# Side-chain chemistry at the interface of a minibinder and a cysteine methyltransferase

A site that mixes exposed hydrocarbon with charged groups and loop backbone poses a double problem: a binder must cover the nonpolar surface while supplying partners for the polar groups it takes away from water. The target here, a cysteine methyltransferase from an unclassified Methylomonas, presented such a site to an 82-residue minibinder. All structures and changes in binding described below were computed, and none was measured.

Target sequence: MTLFIDWQTLAHGPKTTIAVPVFDAGLHLVLRNDVITDASWCVSPPAAMNCPIHGIADQVAHYFAAPDRVDLHLKLLRQGSDYARSVWQQLLLIPAGTTLTYAELATKLGSGPRAVARACRDNPYAGLIPCHRVVAKTGVGGFMGQRSGPFVALKQRILVFESTQHSIAS

Starting binder: DDLANGKPVYLYVLYKKKDGSYGYIYEPIKKLPKKLRKMAKKVWKNPGNEKYKKKFAKAMIKYLRKQGYDLGKVKRMQLIPQ

The two are predicted to dock like this:
């Protein structure tokens, strides 16, 4: 499984919003032409799945359905500090079905857990950059800016879906 | 060990329709016909048994097509604890 990010310094053109079915949820992508400028989770899957799907949305849906067999090339708008991007690059190395704690990720970066946690919270590309694979020692921790509620429950479900233990076909 | 620690087990299926759009199924296995429910329980209790998984997947796809689902291609099938 490999996501190749082509970081863009600029994003021009009309704003397009697309919803991608991922597991039992949705991933809301904001684009300008072919450059993604934001990705955020929706706790429910897209209601209107019967329309012809955008080519990028189809590639992303396929990637999540079979992450270990599909390379995905995406153009993303360059955001965040150099430090934040170094954290996000380490997140991309965490395989689906595995997790790290904030402390473990901090150790890999020669950094502190609070700074790592802030960079994870500031991730503008949820799902694509897998901040959901970083957890607290005592539980899944926060998600999408919340410490409890439907997004924290969603983080738990995403981690279960990414497990292959009871996968039957992919 | 307890089956999902008292929590219900769901069947998740992501599929692509013939027109290229996506559909999905997310339902408790208790809603399956008795034969399929028994097969799902075997898969759940034996997650390393690929024969059980293949047999269940084949039977499940046949059942879903008979129920009218437009399964052009199954992208993912998985049992999920709730």
């Amino acid at each position: 499984m490999t996501l190749f990010i082509d970081w863009q310094t600029l994003a021009h053109g009309p704003k397009t919003t697309i919803a991608v079915p991922v597991f039992d949820a949705g991933l809301h992508l904001v684009l300008r032409n072919d450059v993604i400028t934001d990705a955020s989770w929706c706790v429910s899957p897209p209601a209107a799945m019967n329309c012809p799907i955008h080519g990028i949305a189809d590639q992303v849906a396929h990637y999540f359905a079979a992450p270990d067999r599909v390379d995905l090339h995406l153009k993303l708008l360059r955001q965040g500090s150099d430090y934040a991007r170094s954290v996000w690059q380490q997140l991309l190395l965490i395989p689906a079905g595995t997790t790290l704690t904030y402390a473990e990720l901090a150790t890999k970066l020669g950094s502190g857990p609070r700074a790592v946690a802030r960079a994870c919270r500031d991730n503008p590309y949820a799902g694509l950059i897998p901040c959901h694979r970083v957890v607290a020692k005592t539980g899944v921790g926060g998600f999408m800016g919340q410490r409890s509620g439907p997004f924290v429950a969603l983080k738990q479900r995403i981690l279960v879906f990414e497990s292959t233990q009871h996968s039957i076909a992919s | 060990d307890d089956l999902a620690n008292g929590k219900p087990v769901y069947l998740y299926v992501l599929y692509k329709k013939k027109d290229g759009s996506y559909g999905y199924i997310y339902e408790p296995i208790k809603k399956l016909p008795k034969k399929l429910r028994k097969m799902a329980k075997k898969v759940w209790k034996n997650p390393g048994n690929e024969k059980y998984k293949k047999k269940f997947a084949k039977a499940m796809i046949k059942y879903l097509r008979k129920q009218g689902y437009d399964l052009g291609k199954v992208k993912r099938m998985q049992l999920i604890p709730q």

Each candidate was made from, and compared with, the best design available at that point, called the reference.

## A57->W

With A57->W applied, binding was predicted to be reduced. The alanine, in the binder's second helix, only grazed target I168, and the tryptophan variant could not be placed reliably on the target. The indole ring may have been too large for the space.

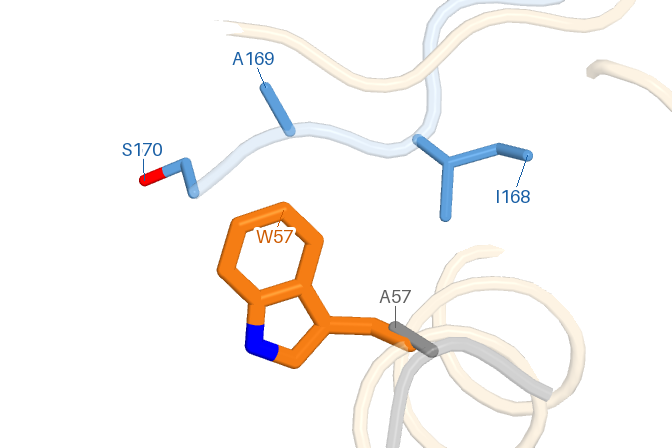
A57->W is shown near target I168, A169 and S170, with the old side chain gray, the new one orange and target residues blue. In every panel, a dashed line is a polar contact in that particular model; the text follows the consensus of the predictions, so the two can differ.

## L14->M and K17->R

Together, L14->M and K17->R made the design a tighter binder in the prediction, and it became the reference. In the first strand, leucine had scarcely reached target A65, whereas methionine lay against target P21 and F23, nonpolar partners suited to its flexible chain. Arginine gave up the lysine's hydrogen bond to target N50. Elsewhere, binder G20 gained a backbone hydrogen bond with target I53, and binder Y24 met target D24. Neither change could be credited alone.

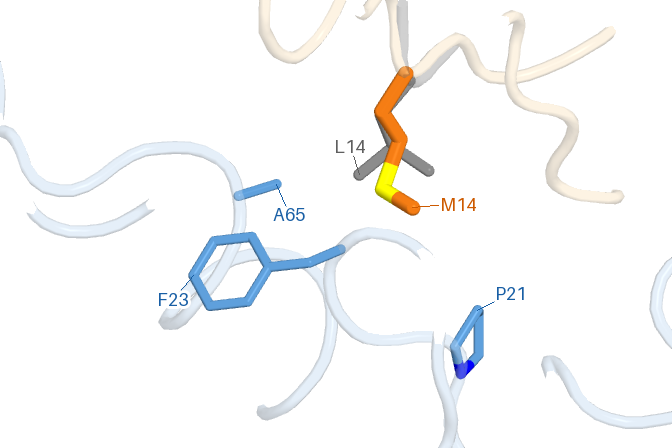
L14->M is shown with target P21, F23 and A65.

## M14->T

Once M14->T was introduced, the binder was expected to hold the target much more loosely. Methionine had rested on target P21 and F23, but threonine yielded no dependable complex. Its short, branched, polar side chain probably could not reach that patch.

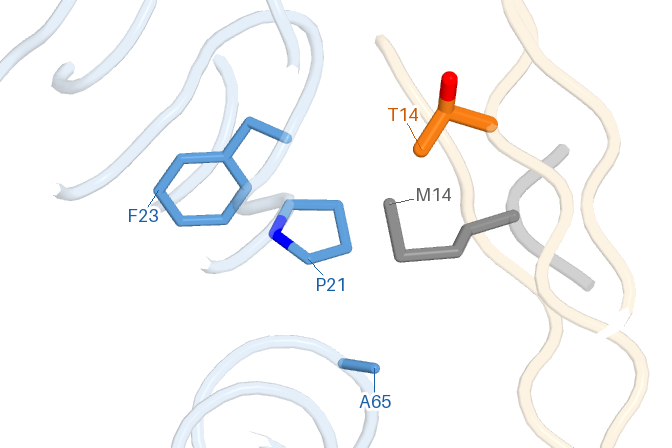
M14->T is shown beside target P21, F23 and A65.

## M77->L

Incorporating M77->L sharply reduced predicted affinity. This third-strand methionine had touched target I168 while its backbone hydrogen-bonded with that of target I168 and A169. The leucine variant's position was uncertain. Since both residues are hydrophobic, shape may have mattered, with branching disturbing the backbone pairing.

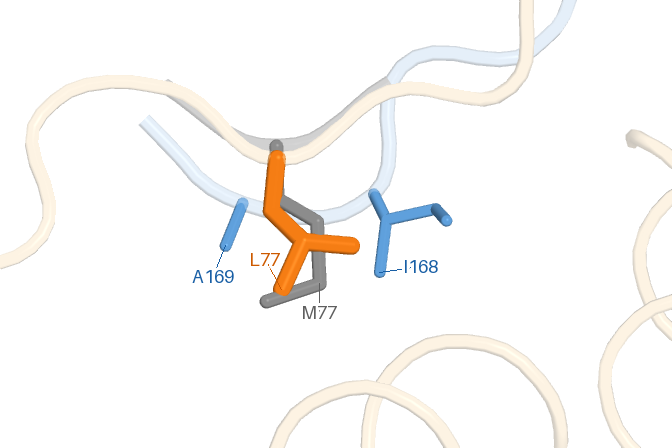
M77->L is laid onto the earlier pose beside target I168 and A169.

## K53->M

The sequence containing K53->M was modelled as binding more loosely. In the second helix, methionine kept the lysine's packing against target S167 and I168 but could not donate its hydrogen bond to the S167 backbone. Despite new contacts, including hydrogen bonds to target S170, binder V43, F56 and M77 all lost their packing with target I168. The lysine may have helped position the target's tail.

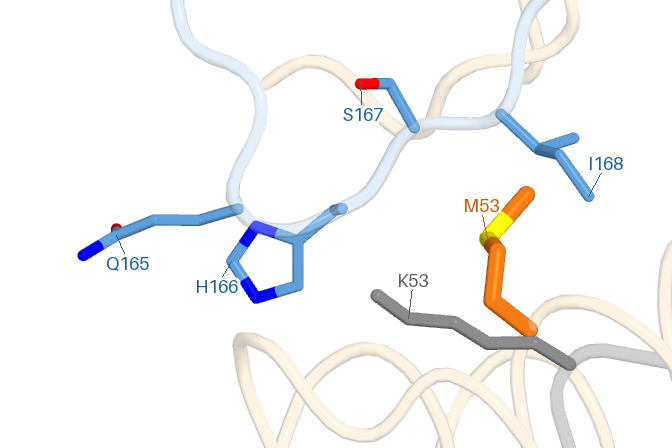
K53->M is shown along target Q165 to I168.

## K53->R and Q78->N

The computed effect of K53->R with Q78->N was a large reduction in binding. Arginine still touched target I168 but lost the bond to target S167. In the third strand, asparagine, a methylene shorter than glutamine, met target T164 instead of bonding to the backbone of target F161 and S163. Binder L79 also lost its backbone pairing with target H166. Either conservative change may have misplaced a donor.

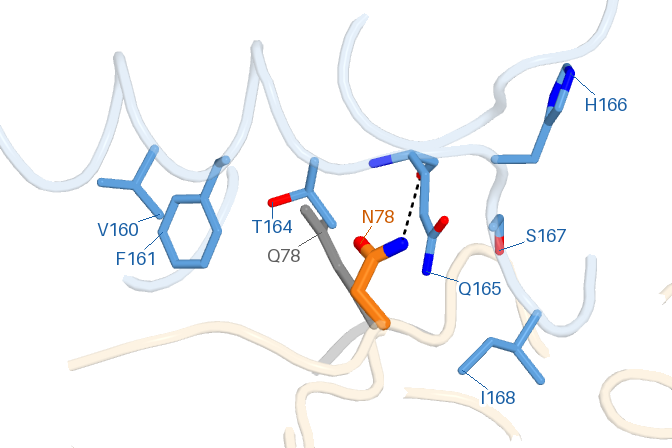
Q78->N is shown with target V160, F161 and T164 to I168.

## L3->F and E27->M

With L3->F and E27->M applied, predicted binding was enhanced, and both were carried forward. Neither position, in a loop and the second strand respectively, touched the target consistently before or after, and binder P47 lost contact with target Q165. The contacts did not explain the gain.

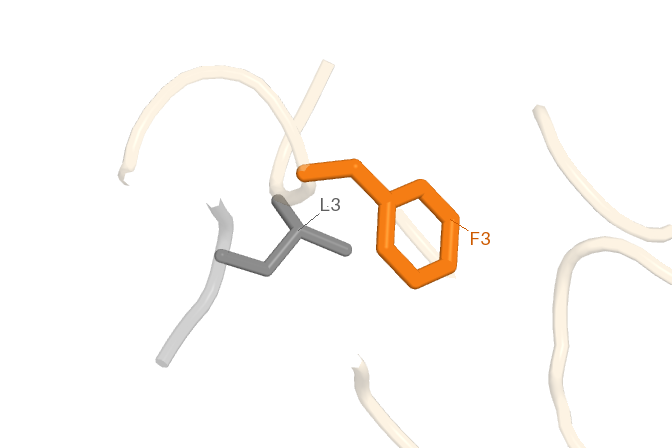
L3->F is shown with no target residue near enough to draw.

## R17->E and I80->Q

R17->E with I80->Q was expected to make a far looser binder. In this reference, the arginine donated a hydrogen bond to the backbone of target M49, which glutamate could not do. Glutamine kept the third-strand isoleucine's contact with target V160 and F161, but set an amide against nonpolar surface. Binder R76 also left target F23. Either change could have been costly.

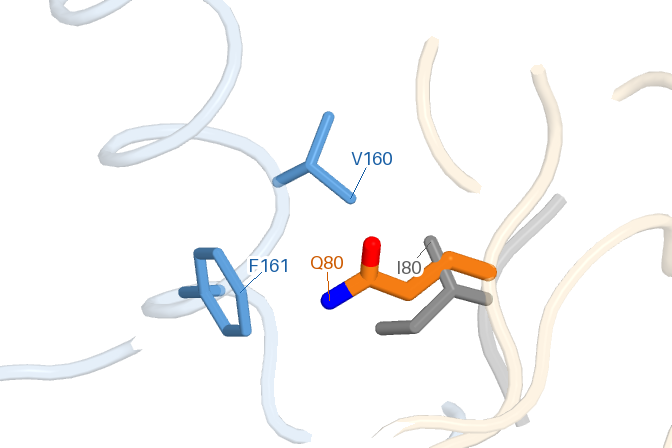
I80->Q is shown against target V160 and F161.

## Y22->N and K75->N

Once Y22->N and K75->N were introduced, modelled binding became much looser. The second-strand tyrosine had covered target P21, I53 and A61 and hydrogen-bonded to target D58, while the third-strand lysine had bonded to target H62. No trustworthy arrangement emerged, perhaps because asparagine lacked the reach at one or both positions.

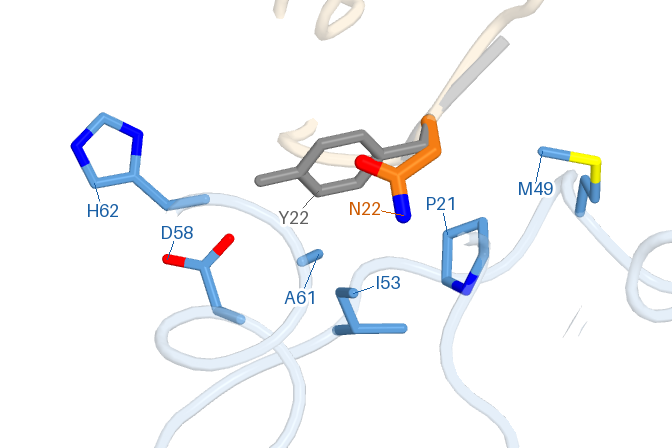
Y22->N is laid onto the earlier pose near target P21, I53, D58 and A61.

## R17->N and S21->L

Incorporating R17->N and S21->L reduced computed affinity. Asparagine lost the arginine's bond to target M49 and found no lasting partner. In the second strand, serine had touched target N50 and C51, whereas the larger leucine touched only N50. Either loss may have contributed.

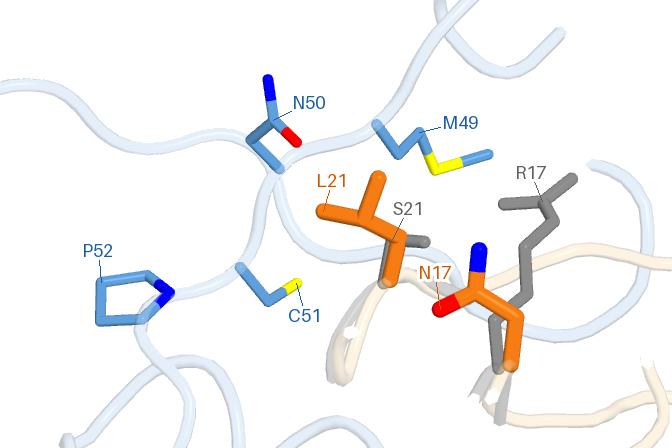
S21->L and R17->N are shown along target M49 to P52.

## Y12->R and R17->K

The sequence containing Y12->R and R17->K was predicted to bind far more loosely. The first-strand tyrosine had lain against target F23 and F161 and bonded to the F23 backbone, while binder R17 had bonded to target M49. The variant had no well-defined placement. Because the starting design accommodated lysine at position 17, loss of the aromatic ring seemed the likelier cause.

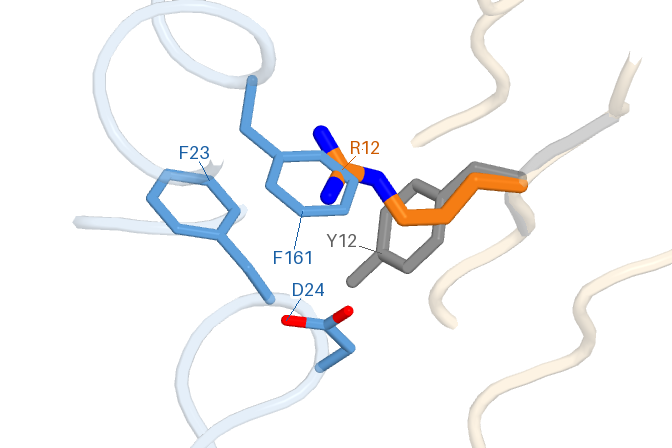
Y12->R is laid onto the earlier pose beside target F23, D24 and F161.

## V13->T

The predicted effect of V13->T was an improvement, and this candidate became the reference. Neither residue at this first-strand position engaged the target persistently. However, binder P47 gained packing with target Q165 and H166, and binder Q78 bonded to the backbone of target V160, suggesting an indirect benefit.

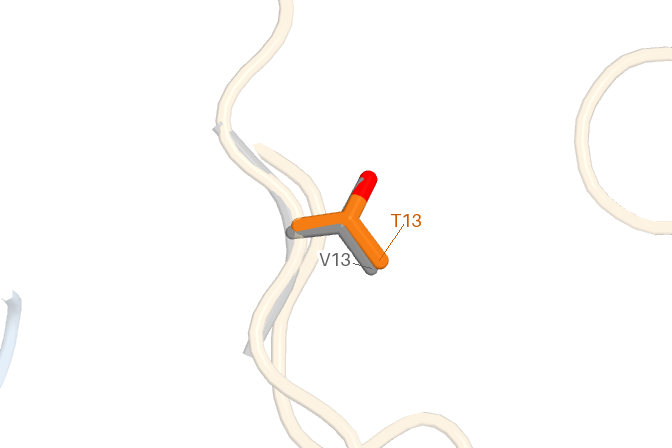
V13->T is shown with no target residue within drawing distance.

## D2->P

With D2->P applied, computed binding was roughly maintained, and the reference stood. Neither aspartate nor proline made lasting target contact from this loop. Neighbouring binder F3 gained contact with target S163 and H166, without evident benefit.

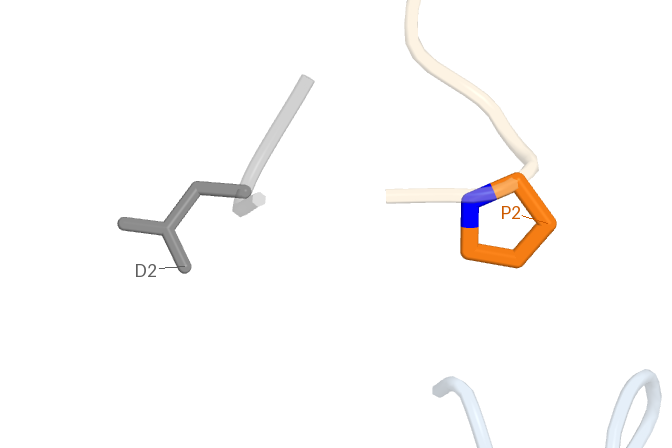
D2->P is shown with the old binder laid onto the new pose and no target residue nearby.

## Y22->H

Y22->H was predicted to make a much looser binder. Tyrosine had spanned target P21, M49, I53 and A61, bonding to target D58 and pairing its backbone with that of M49. The histidine variant could not be positioned with confidence. Like asparagine, histidine probably offered too little length and nonpolar surface.

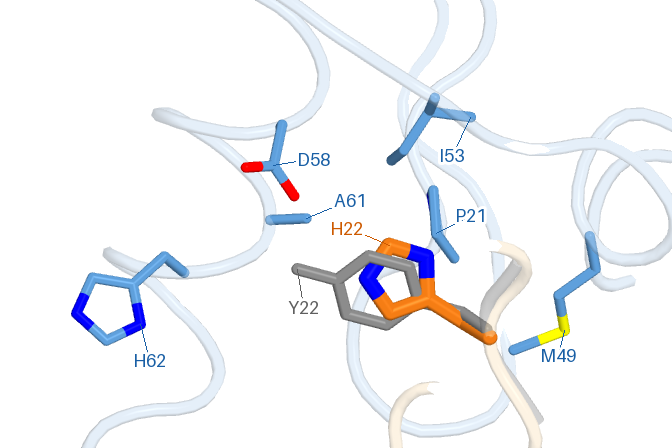
Y22->H is laid onto the earlier pose among target P21, M49, I53, D58 and A61.

## F3->Y and Y12->W

Once F3->Y and Y12->W were introduced, the binder was expected to bind more loosely. Position 3 lost only a glancing contact with target Q165. Tryptophan preserved the packing with target F23 and F161 but not the hydrogen bond to the F23 backbone, and binder R76 lost contact with that residue too. The tyrosine hydroxyl may therefore have mattered, although the changes were not separated.

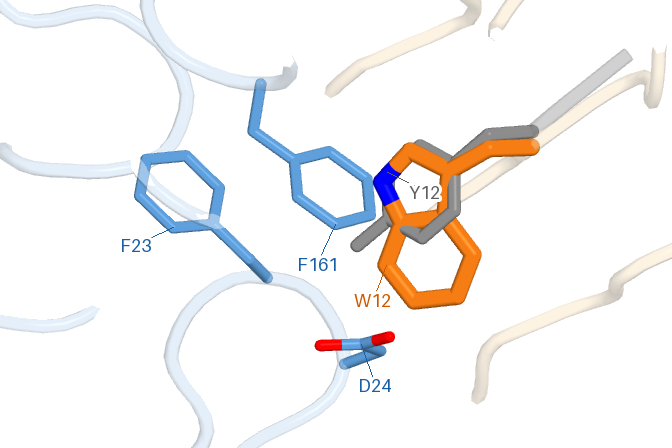
Y12->W is shown with target F23, D24 and F161.

## K75->E and I80->Q

Incorporating K75->E and I80->Q greatly reduced predicted affinity. Glutamate still hydrogen-bonded to target H62 but no longer packed against it, and glutamine remained on target V160 and F161. Losses elsewhere included the bond from binder Q78 to the target F161 backbone. The recurrence of I80->Q suggested a penalty for polarity there, though the charge reversal could also have contributed.

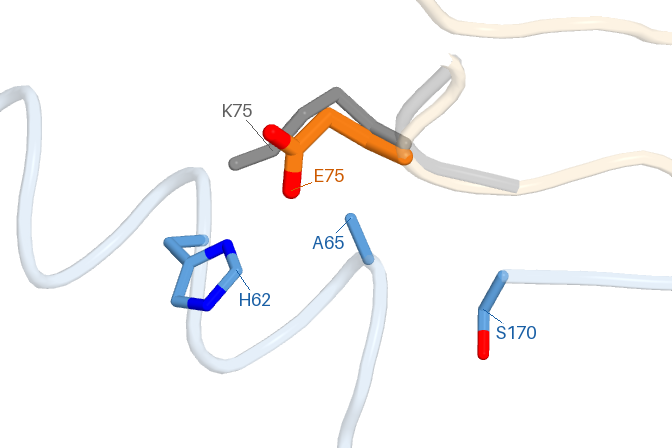
K75->E is shown near target H62, A65 and S170.

## R76->Y

The sequence containing R76->Y bound far more loosely in the prediction. This third-strand arginine had rested on target F23 and A65 and hydrogen-bonded to the backbone of target F64, A65 and F161. Tyrosine gave no reliable complex, presumably because a phenol could not bridge carbonyls as a guanidinium group does.

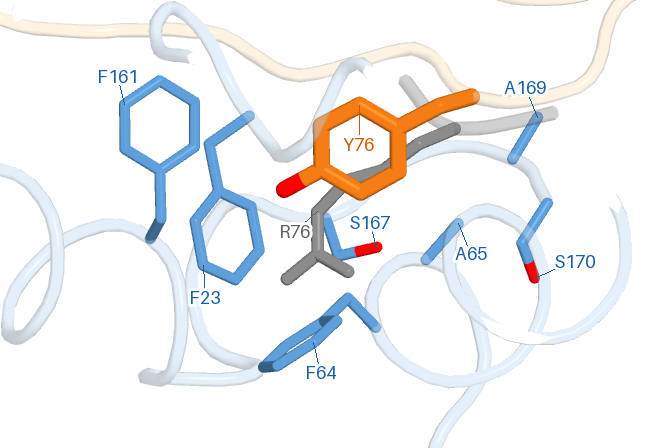
R76->Y is shown among target F23, F64, A65 and F161.

## S21->G and I80->L

The modelled effect of S21->G with I80->L was a large reduction in binding. Glycine lost the serine's contacts with target N50 and C51, while leucine stayed on target V160 and F161. The binder shifted, losing its Y12 hydrogen bond and M14 packing with target F23, and its K16 salt bridge with target D58. A more flexible strand or an altered side-chain shape could have been responsible.

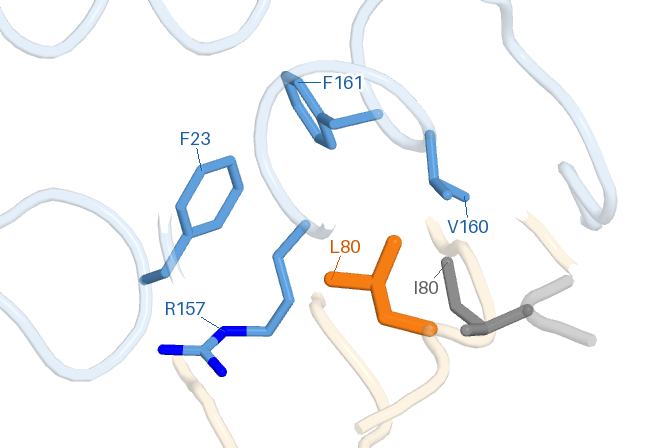
I80->L is shown with target F23, R157, V160 and F161.

## The design with L3->F, V13->T, L14->M, K17->R and E27->M

The best design carried these five changes. It was predicted to bind far better than the start, with a confidently modelled interface.

Final binder: DDFANGKPVYLYTMYKRKDGSYGYIYMPIKKLPKKLRKMAKKVWKNPGNEKYKKKFAKAMIKYLRKQGYDLGKVKRMQLIPQ

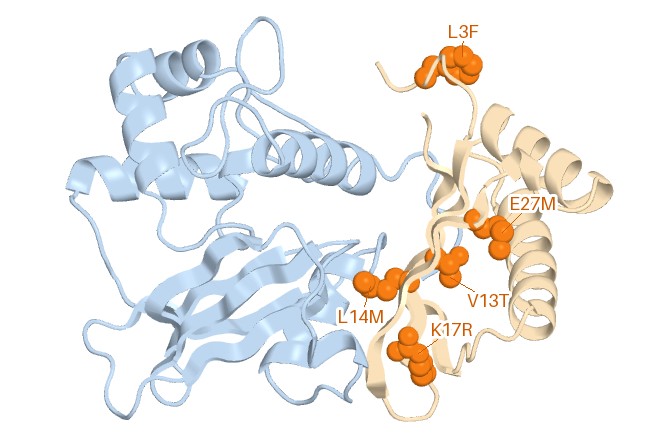
The final complex is shown with the target pale blue, the binder pale orange and side chains that differ from the start as orange spheres.

The predictions favored a binder sheet that combined nonpolar cover with well-placed hydrogen bonds. This meant tyrosine at binder positions 12 and 22, methionine at 14 against target P21 and F23, and arginine at 76 facing backbone carbonyls, with binder K16 paired to target D58. Along the target's tail, they favored methionine at binder position 77 and lysine at 53, with binder V43, F56 and L79 around target I168. Support for binder R17, S21, K75, Q78 and I80, as for Y12, came only from paired changes.

The predictions disfavored bulk at binder position 57, short or polar replacements over hydrophobic patches, and the loss of donors to the target backbone. Even conservative exchanges at the interface could be costly, whereas some gains arose at positions with no lasting target contact.